# A nanobody against a winged helix-turn-helix protein from Serratia fonticola

The surface covered by this nanobody takes in the target's N-terminal strand, a neighboring hydrophobic patch, a polar loop and a glycine-rich tail. The target is a winged helix-turn-helix domain-containing protein from Serratia fonticola, and the sequence shown may be one domain of it. All structures and binding outcomes here are computed, and none has been tested by experiment.

Target: MEYIFNDSVIFKENEGLRYKNQSHAAIKLSVLQSGLLAEIIKAQSEPIHRDVLLDRVWERNSYPPSNSSLNHNVAFLRKSLKELGINDAIIAVHRLGFKLGGGG

Starting nanobody: QVQLQESGGGLVQAGGSLRLSCAVSGIKSSNYSMYWYRQAPGKQRELVAIIITSILTAYADSAKGRFTISRDNTKNTVYLQMDNLKPEDTAVYYCNALKGTLSYWGQGTQVTVSS

Modelled complex:
Amino acid sequence: MEYIFNDSVIFKENEGLRYKNQSHAAIKLSVLQSGLLAEIIKAQSEPIHRDVLLDRVWERNSYPPSNSSLNHNVAFLRKSLKELGINDAIIAVHRLGFKLGGGG
Amino acid sequence: QVQLQESGGGLVQAGGSLRLSCAVSGIKSSNYSMYWYRQAPGKQRELVAIIITSILTAYADSAKGRFTISRDNTKNTVYLQMDNLKPEDTAVYYCNALKGTLSYWGQGTQVTVSS
């Protein structure tokens, strides 16, 4: 599955973030960052809990789960997407976790 | 009551184009992830395209580069622009709205692509 932000930025797991009109990645993503973005997208317009993200992304990739690491990697994804012109792509949901932006 | 009505199907020659519409009533389509599926005779229903949020879309590999999903919130309508059509695109095309456990389906529109 290929995901397209604002008809301009493509995300495909294991290929990072690239502009639609370019063949190479503009920003490379780590295993954790790629998995994190993929899980947030799979939840679609619904928030996904922090504990679910830590289980599916950290623990399943044999990384120690950490809220500090989760926060750091969300910040990296937000900054990376913003650099490519995608503002508010990931929204923090108080006392729950994260969701995709632009949704109802 | 929620209603999804597909239209725009028909017969077209290979290489041609069609634009399908999904008119939505009873809900605002902008509050839902909107899907296009298709089902050919004797085959399972398969995903074609999604508008996940206002900023994010996705396409099946068979549709990538040829089909474009879009939404007009002022008309509460979702579209599927289908270009460079092939006989294997022949199917009934269905519109679906999903939010959590809430799911609504249209009745489908037939697309037939002749060689």

Numbering is sequential along each chain, with no antibody scheme. Target residues are always labeled "target"; all others belong to the nanobody. Each step mutates the current lead, initially the starting nanobody, and is compared with it.

## CDR2 along the target's N-terminal strand

Step 1, L56I/A58K, makes predicted binding much weaker. In the lead, L56 rests against target Y3, I4, F5, I41 and L100, while A58 lies against target M1 and Y3. The variant has no reliable pose. Isoleucine's branching near the backbone may fit the patch poorly, or lysine may be too long for its site.

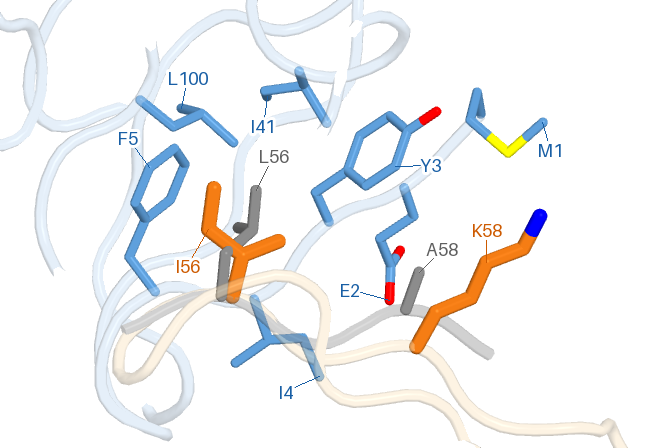
L56I/A58K near target M1, Y3, F5, I41 and L100, with old side chains gray, new ones orange and target residues blue. Only one of the repeated predictions is pictured each time, with dashes for its possible hydrogen bonds; the text counts only contacts that most of the models share.

Step 2, I52Y/I55H/Y59L, underperforms in silico. All three original residues provide packing: I52 against target Y3 and Q44, I55 against target F5, N6, A89, G101 and G102, and Y59 against target I4. The model cannot place the variant confidently, perhaps because polar rings suit the isoleucine sites poorly.

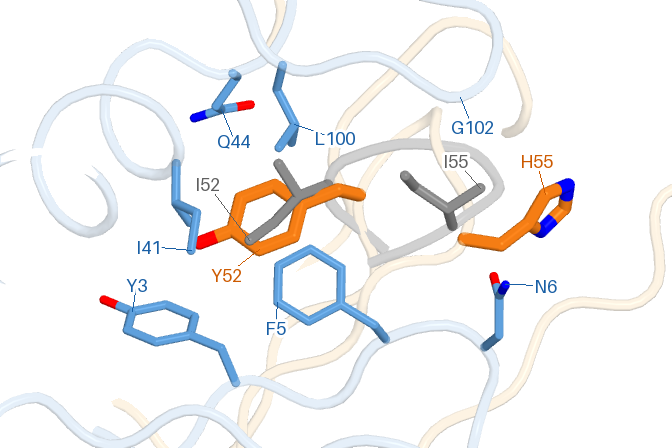
I55H and I52Y beside target Y3, F5, N6 and Q44.

## The target's polar loop and glycine tail

Step 3, S33Y/L98F, is predicted to be deleterious. S33 in CDR1 hydrogen-bonds to target Q44, which L98 in CDR3 only grazes. Adding aromatic rings at both positions may crowd this loop, although the pose is too uncertain to show it.

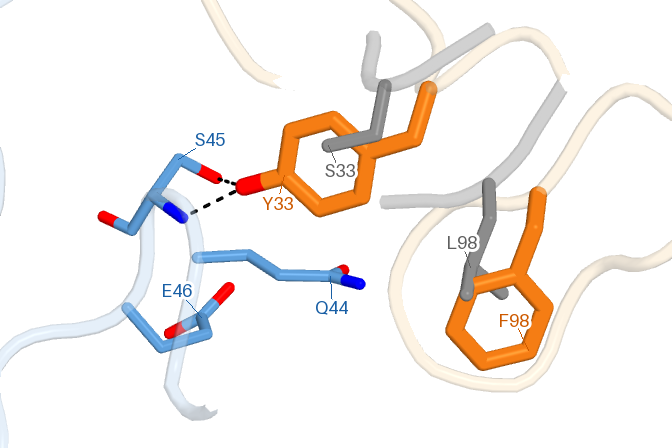
S33Y/L98F around target Q44, S45 and E46.

With step 4, T53N/S54N, the modelled interface improves. N53 keeps threonine's hydrogen bond to the backbone of target G101 and adds bonds to target S45 and the backbone of target L100. N54 preserves serine's bonds to target G102. Nearby packing shifts, with I52 trading target Y3 for target L100. Asparagine's amide both donates and accepts hydrogen bonds, which plausibly suits so much exposed backbone. Both mutations are carried forward.

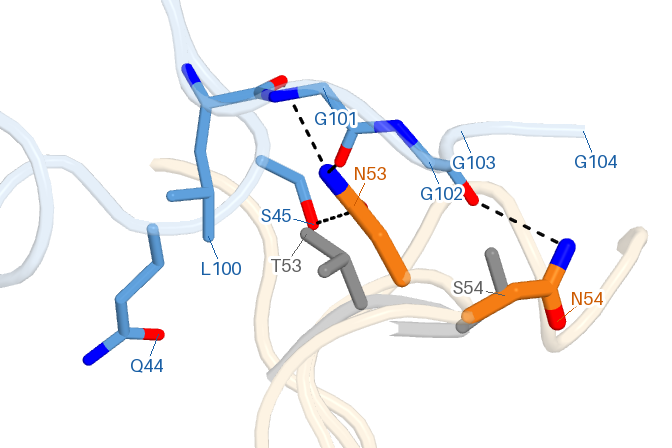
T53N/S54N beside target S45, L100, G101 and G102.

## The hydrophobic patch and its borders

Step 5, L56V/T57E/Y59L, is far less likely to bind, by the model, and yields no dependable pose. Valine shortens the reach of position 56, and leucine removes the ring that lies on target I4. T57 bonds backbone to backbone with target I4, a pairing that glutamate could keep in principle, though it favors strands less.

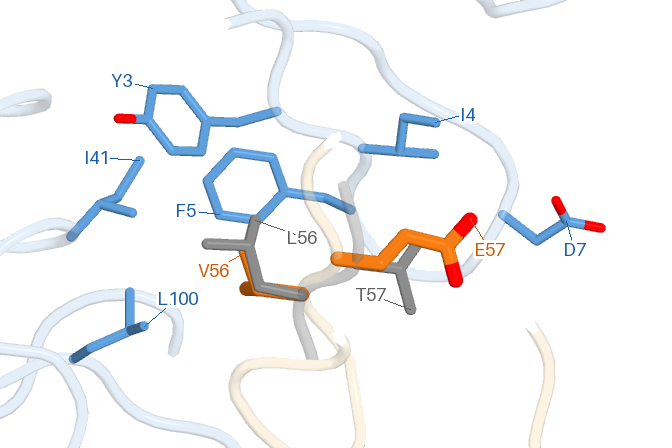
L56V and T57E near target Y3, I4, F5 and I41.

Step 6, S33I/Y35F/L56F, also underperforms by a wide margin in silico. The hydroxyls of S33 and Y35, both hydrogen-bond partners of target Q44, disappear, and a rigid ring replaces leucine in the patch. With the placement unresolved, lost bonds and crowding are both possible causes.

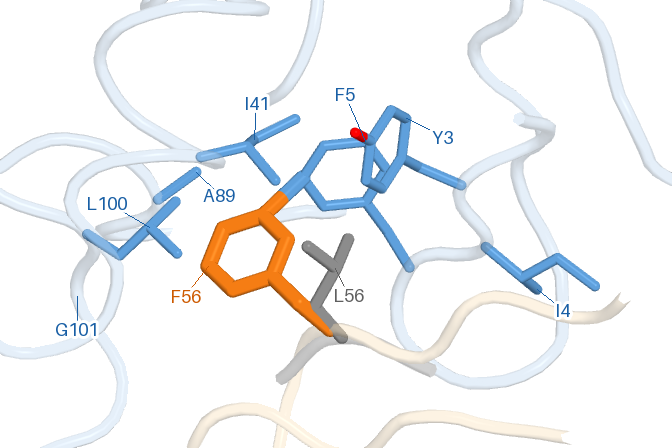
L56F among target Y3, F5, I41 and L100.

For step 7, Y35R/N54D/L56A, predicted binding is much weaker. Arginine replaces the tyrosine that bonds to target Q44, aspartate puts a charge near the backbone of target G102, and alanine probably leaves the patch underfilled. No trustworthy pose emerges to distinguish these effects.

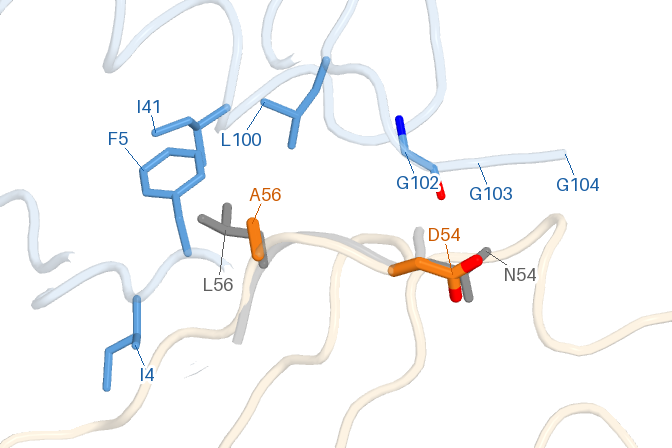
L56A and N54D near target F5, I41, L100 and G102.

The modelled interface deteriorates sharply in step 8, I52L/N53Y/N54Q. In the lead, I52 packs against target Q44 and L100, while the asparagines bond along target L100 to G102. The variant does not dock convincingly, perhaps because tyrosine cannot reproduce the bonds of N53's compact amide.

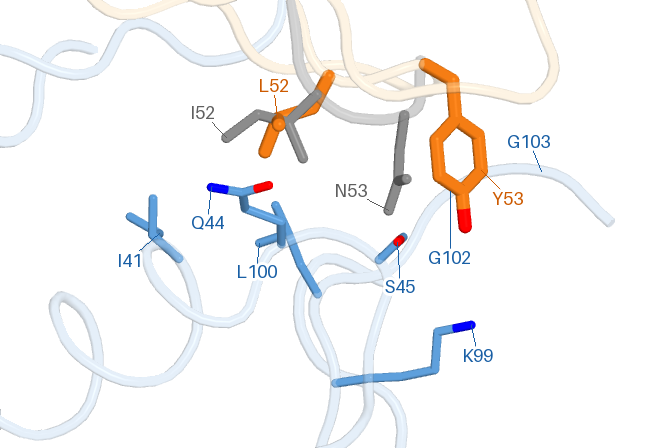
N53Y and I52L near target Q44, S45, L100 and G102.

## Around target Q44

Step 9, S33I/L98F, is predicted to be strongly deleterious, and its pose is uncertain. As in step 3, position 33 loses its serine bond to target Q44 and gains bulk. Limited room is a reasonable inference, but both steps also include L98F.

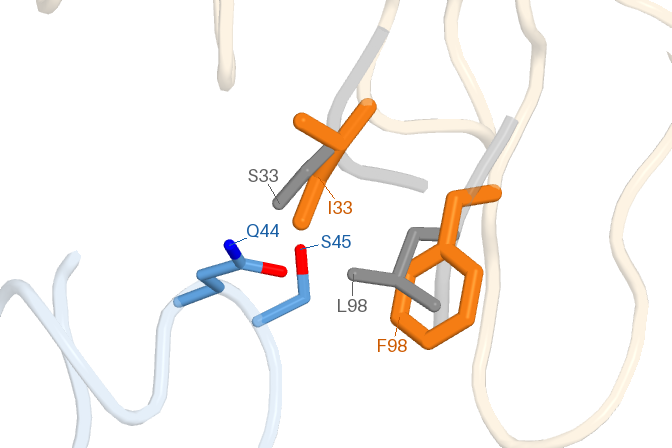
S33I/L98F beside target Q44 and S45.

Step 10, Y35H/I52K/L98T, leaves the nanobody much less likely to bind, by the model. Histidine may be too short to reach target Q44 as tyrosine does, lysine brings charge to the packing site beside target L100, and threonine shrinks a marginal contact. The model settles on no clear arrangement.

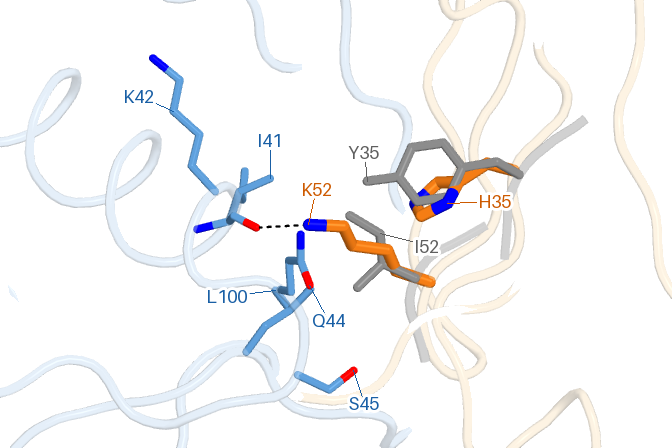
I52K and Y35H near target I41, Q44 and L100.

In step 11, Y32F/Y59M/L98Y, predicted binding is again much weaker, though a pose is retained. F32 loses tyrosine's light touch on target S45, and Y98 still only brushes target Q44. M59 gives up packing on target I4 and gains a backbone bond to target E2. New packing on target M1 appears, while N53 loses its bond to target L100. These mixed changes do not readily explain so large a drop.

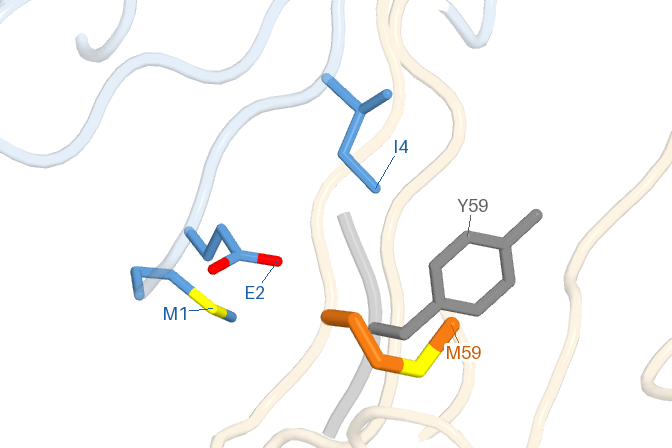
Y59M beside target M1, E2 and I4.

Step 12, Y32F/L56V/L98D, underperforms the current lead in silico. V56 still meets target Y3, F5 and L100 but no longer reaches target I41, suggesting that leucine's length matters. F32 and D98 also lose the faint contacts their predecessors made with the polar loop, so valine may not be the only cause.

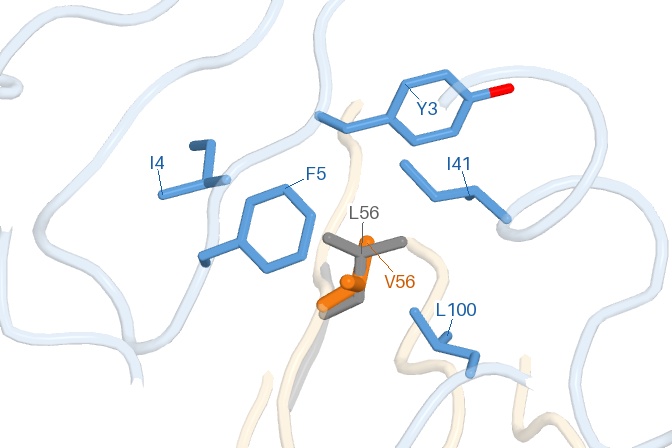
L56V among target Y3, F5, I41 and L100.

With step 13, S30Y/S33G/I52V, the modelled interface deteriorates greatly. Y30 loses serine's slight contact with the target's tail. G33 gives up the hydrogen bond and packing on target Q44, while V52 keeps isoleucine's partners. Glycine may leave CDR1 too flexible, but its effect is not isolated.

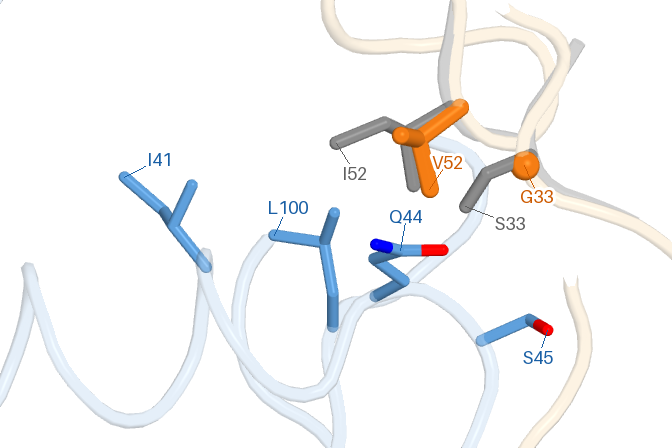
I52V and S33G near target Q44, S45 and L100.

## The rim of the interface

Step 14, K28T/M34V/A58S, outperforms the current lead in silico. S58 stays against target Y3 and adds a hydrogen bond to the backbone of target E2, a natural role for a small hydroxyl. Positions 28 and 34 make no stable target contact before or after, but may influence CDR1's shape. Elsewhere, N31 gains a bond to target K99 and G100 to target E46, while K64 loses its salt bridge to target E2. All three mutations are kept.

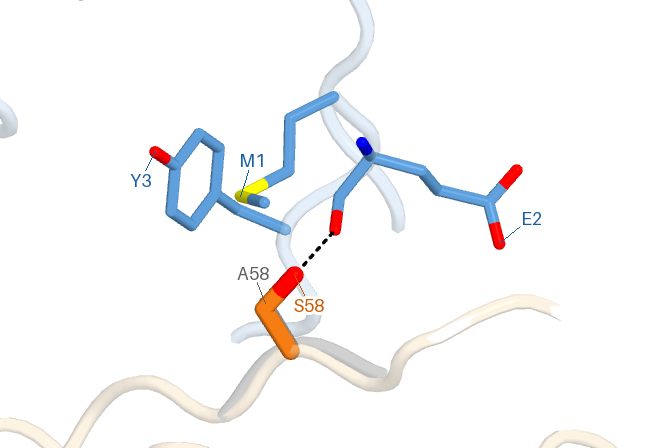
A58S beside target M1, E2 and Y3.

Step 15, S33A/K99H/G100K, is predicted to be beneficial. A33 exchanges serine's bond to target Q44 for a backbone bond to target S45, with which N31, Y32 and N53 also bond. In CDR3, H99 makes no lasting contact, and K100 only brushes target E46, losing glycine's backbone bond. Alanine may let CDR1 settle against the loop without bulk or glycine's flexibility, though the credit belongs to the set. This variant becomes the current lead.

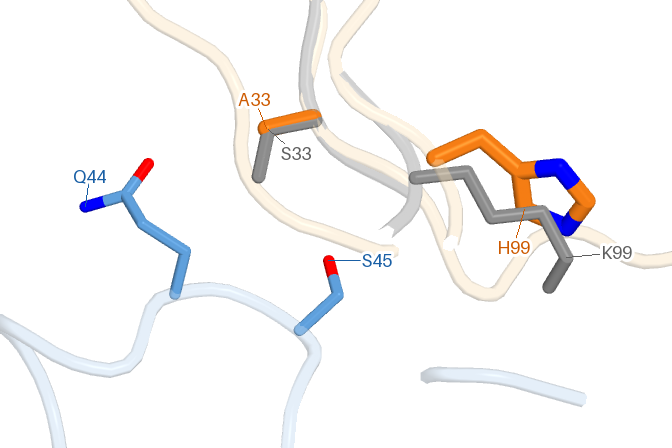
S33A and K99H near target Q44 and S45.

Step 16, N53D/Y59W/L98F, makes predicted binding far weaker, with no convincing pose. Aspartate cannot donate hydrogen bonds as N53 can to the backbone of target L100 and G101. Larger side chains also replace Y59 on target I4 and L98, which by now packs on target Q44, so the cause remains open.

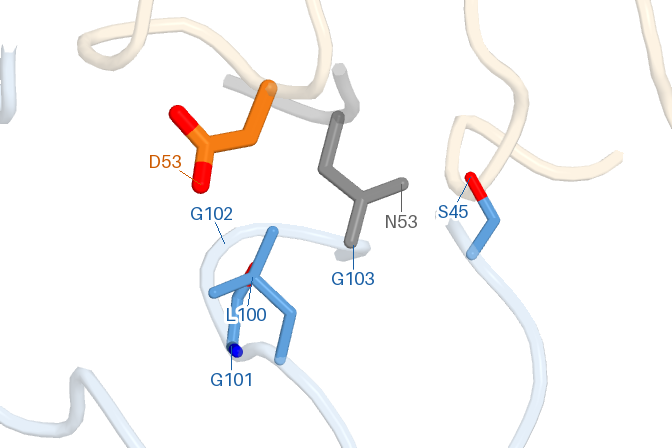
N53D laid onto the earlier design's pose, beside target S45, L100, G101 and G102.

## The whole interface

The best design comes from step 15 and carries K28T/S33A/M34V/T53N/S54N/A58S/K99H/G100K. Its predicted binding is much stronger than that of the start. The interface is modelled with confidence and again includes the salt bridge from K64 to target E2.

Final nanobody: QVQLQESGGGLVQAGGSLRLSCAVSGITSSNYAVYWYRQAPGKQRELVAIIINNILTSYADSAKGRFTISRDNTKNTVYLQMDNLKPEDTAVYYCNALHKTLSYWGQGTQVTVSS

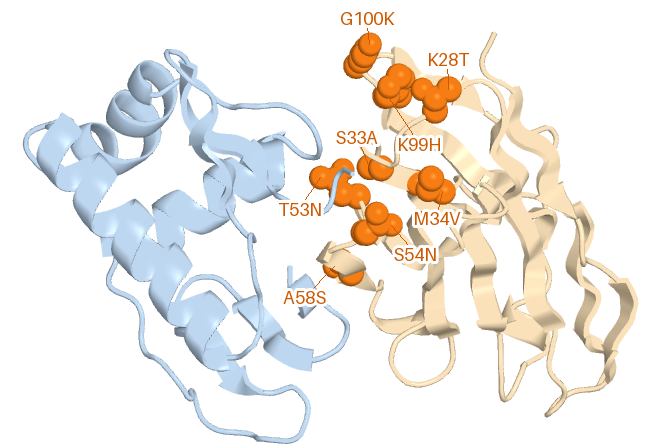
The final complex, with the target pale blue, the nanobody pale orange and side chains that differ from the start as orange spheres.

The predictions favor an interface carried mainly by CDR2. Aliphatic I55 and L56 cover the patch formed by target Y3, F5, I41 and A89, while their backbone and that of T57 run along the target's strand, with I55 bonding to target N6 and T57 to target I4. A small serine at 58 reaches the backbone of target E2, and Y59 covers target I4. Neutral amides at 53 and 54 suit the backbone from target L100 to G102. At the polar loop, the favored arrangement has I52 and L98 against target Q44, Y35 bonding to it, and a small alanine at 33 as CDR1 meets target S45.

The predictions argue against reshaping L56, putting bulk or glycine at 33, placing acids at 53 or 54, and replacing Y35, I52, Y59 or L98. Because every step combines mutations, these preferences are inferences from patterns across variants.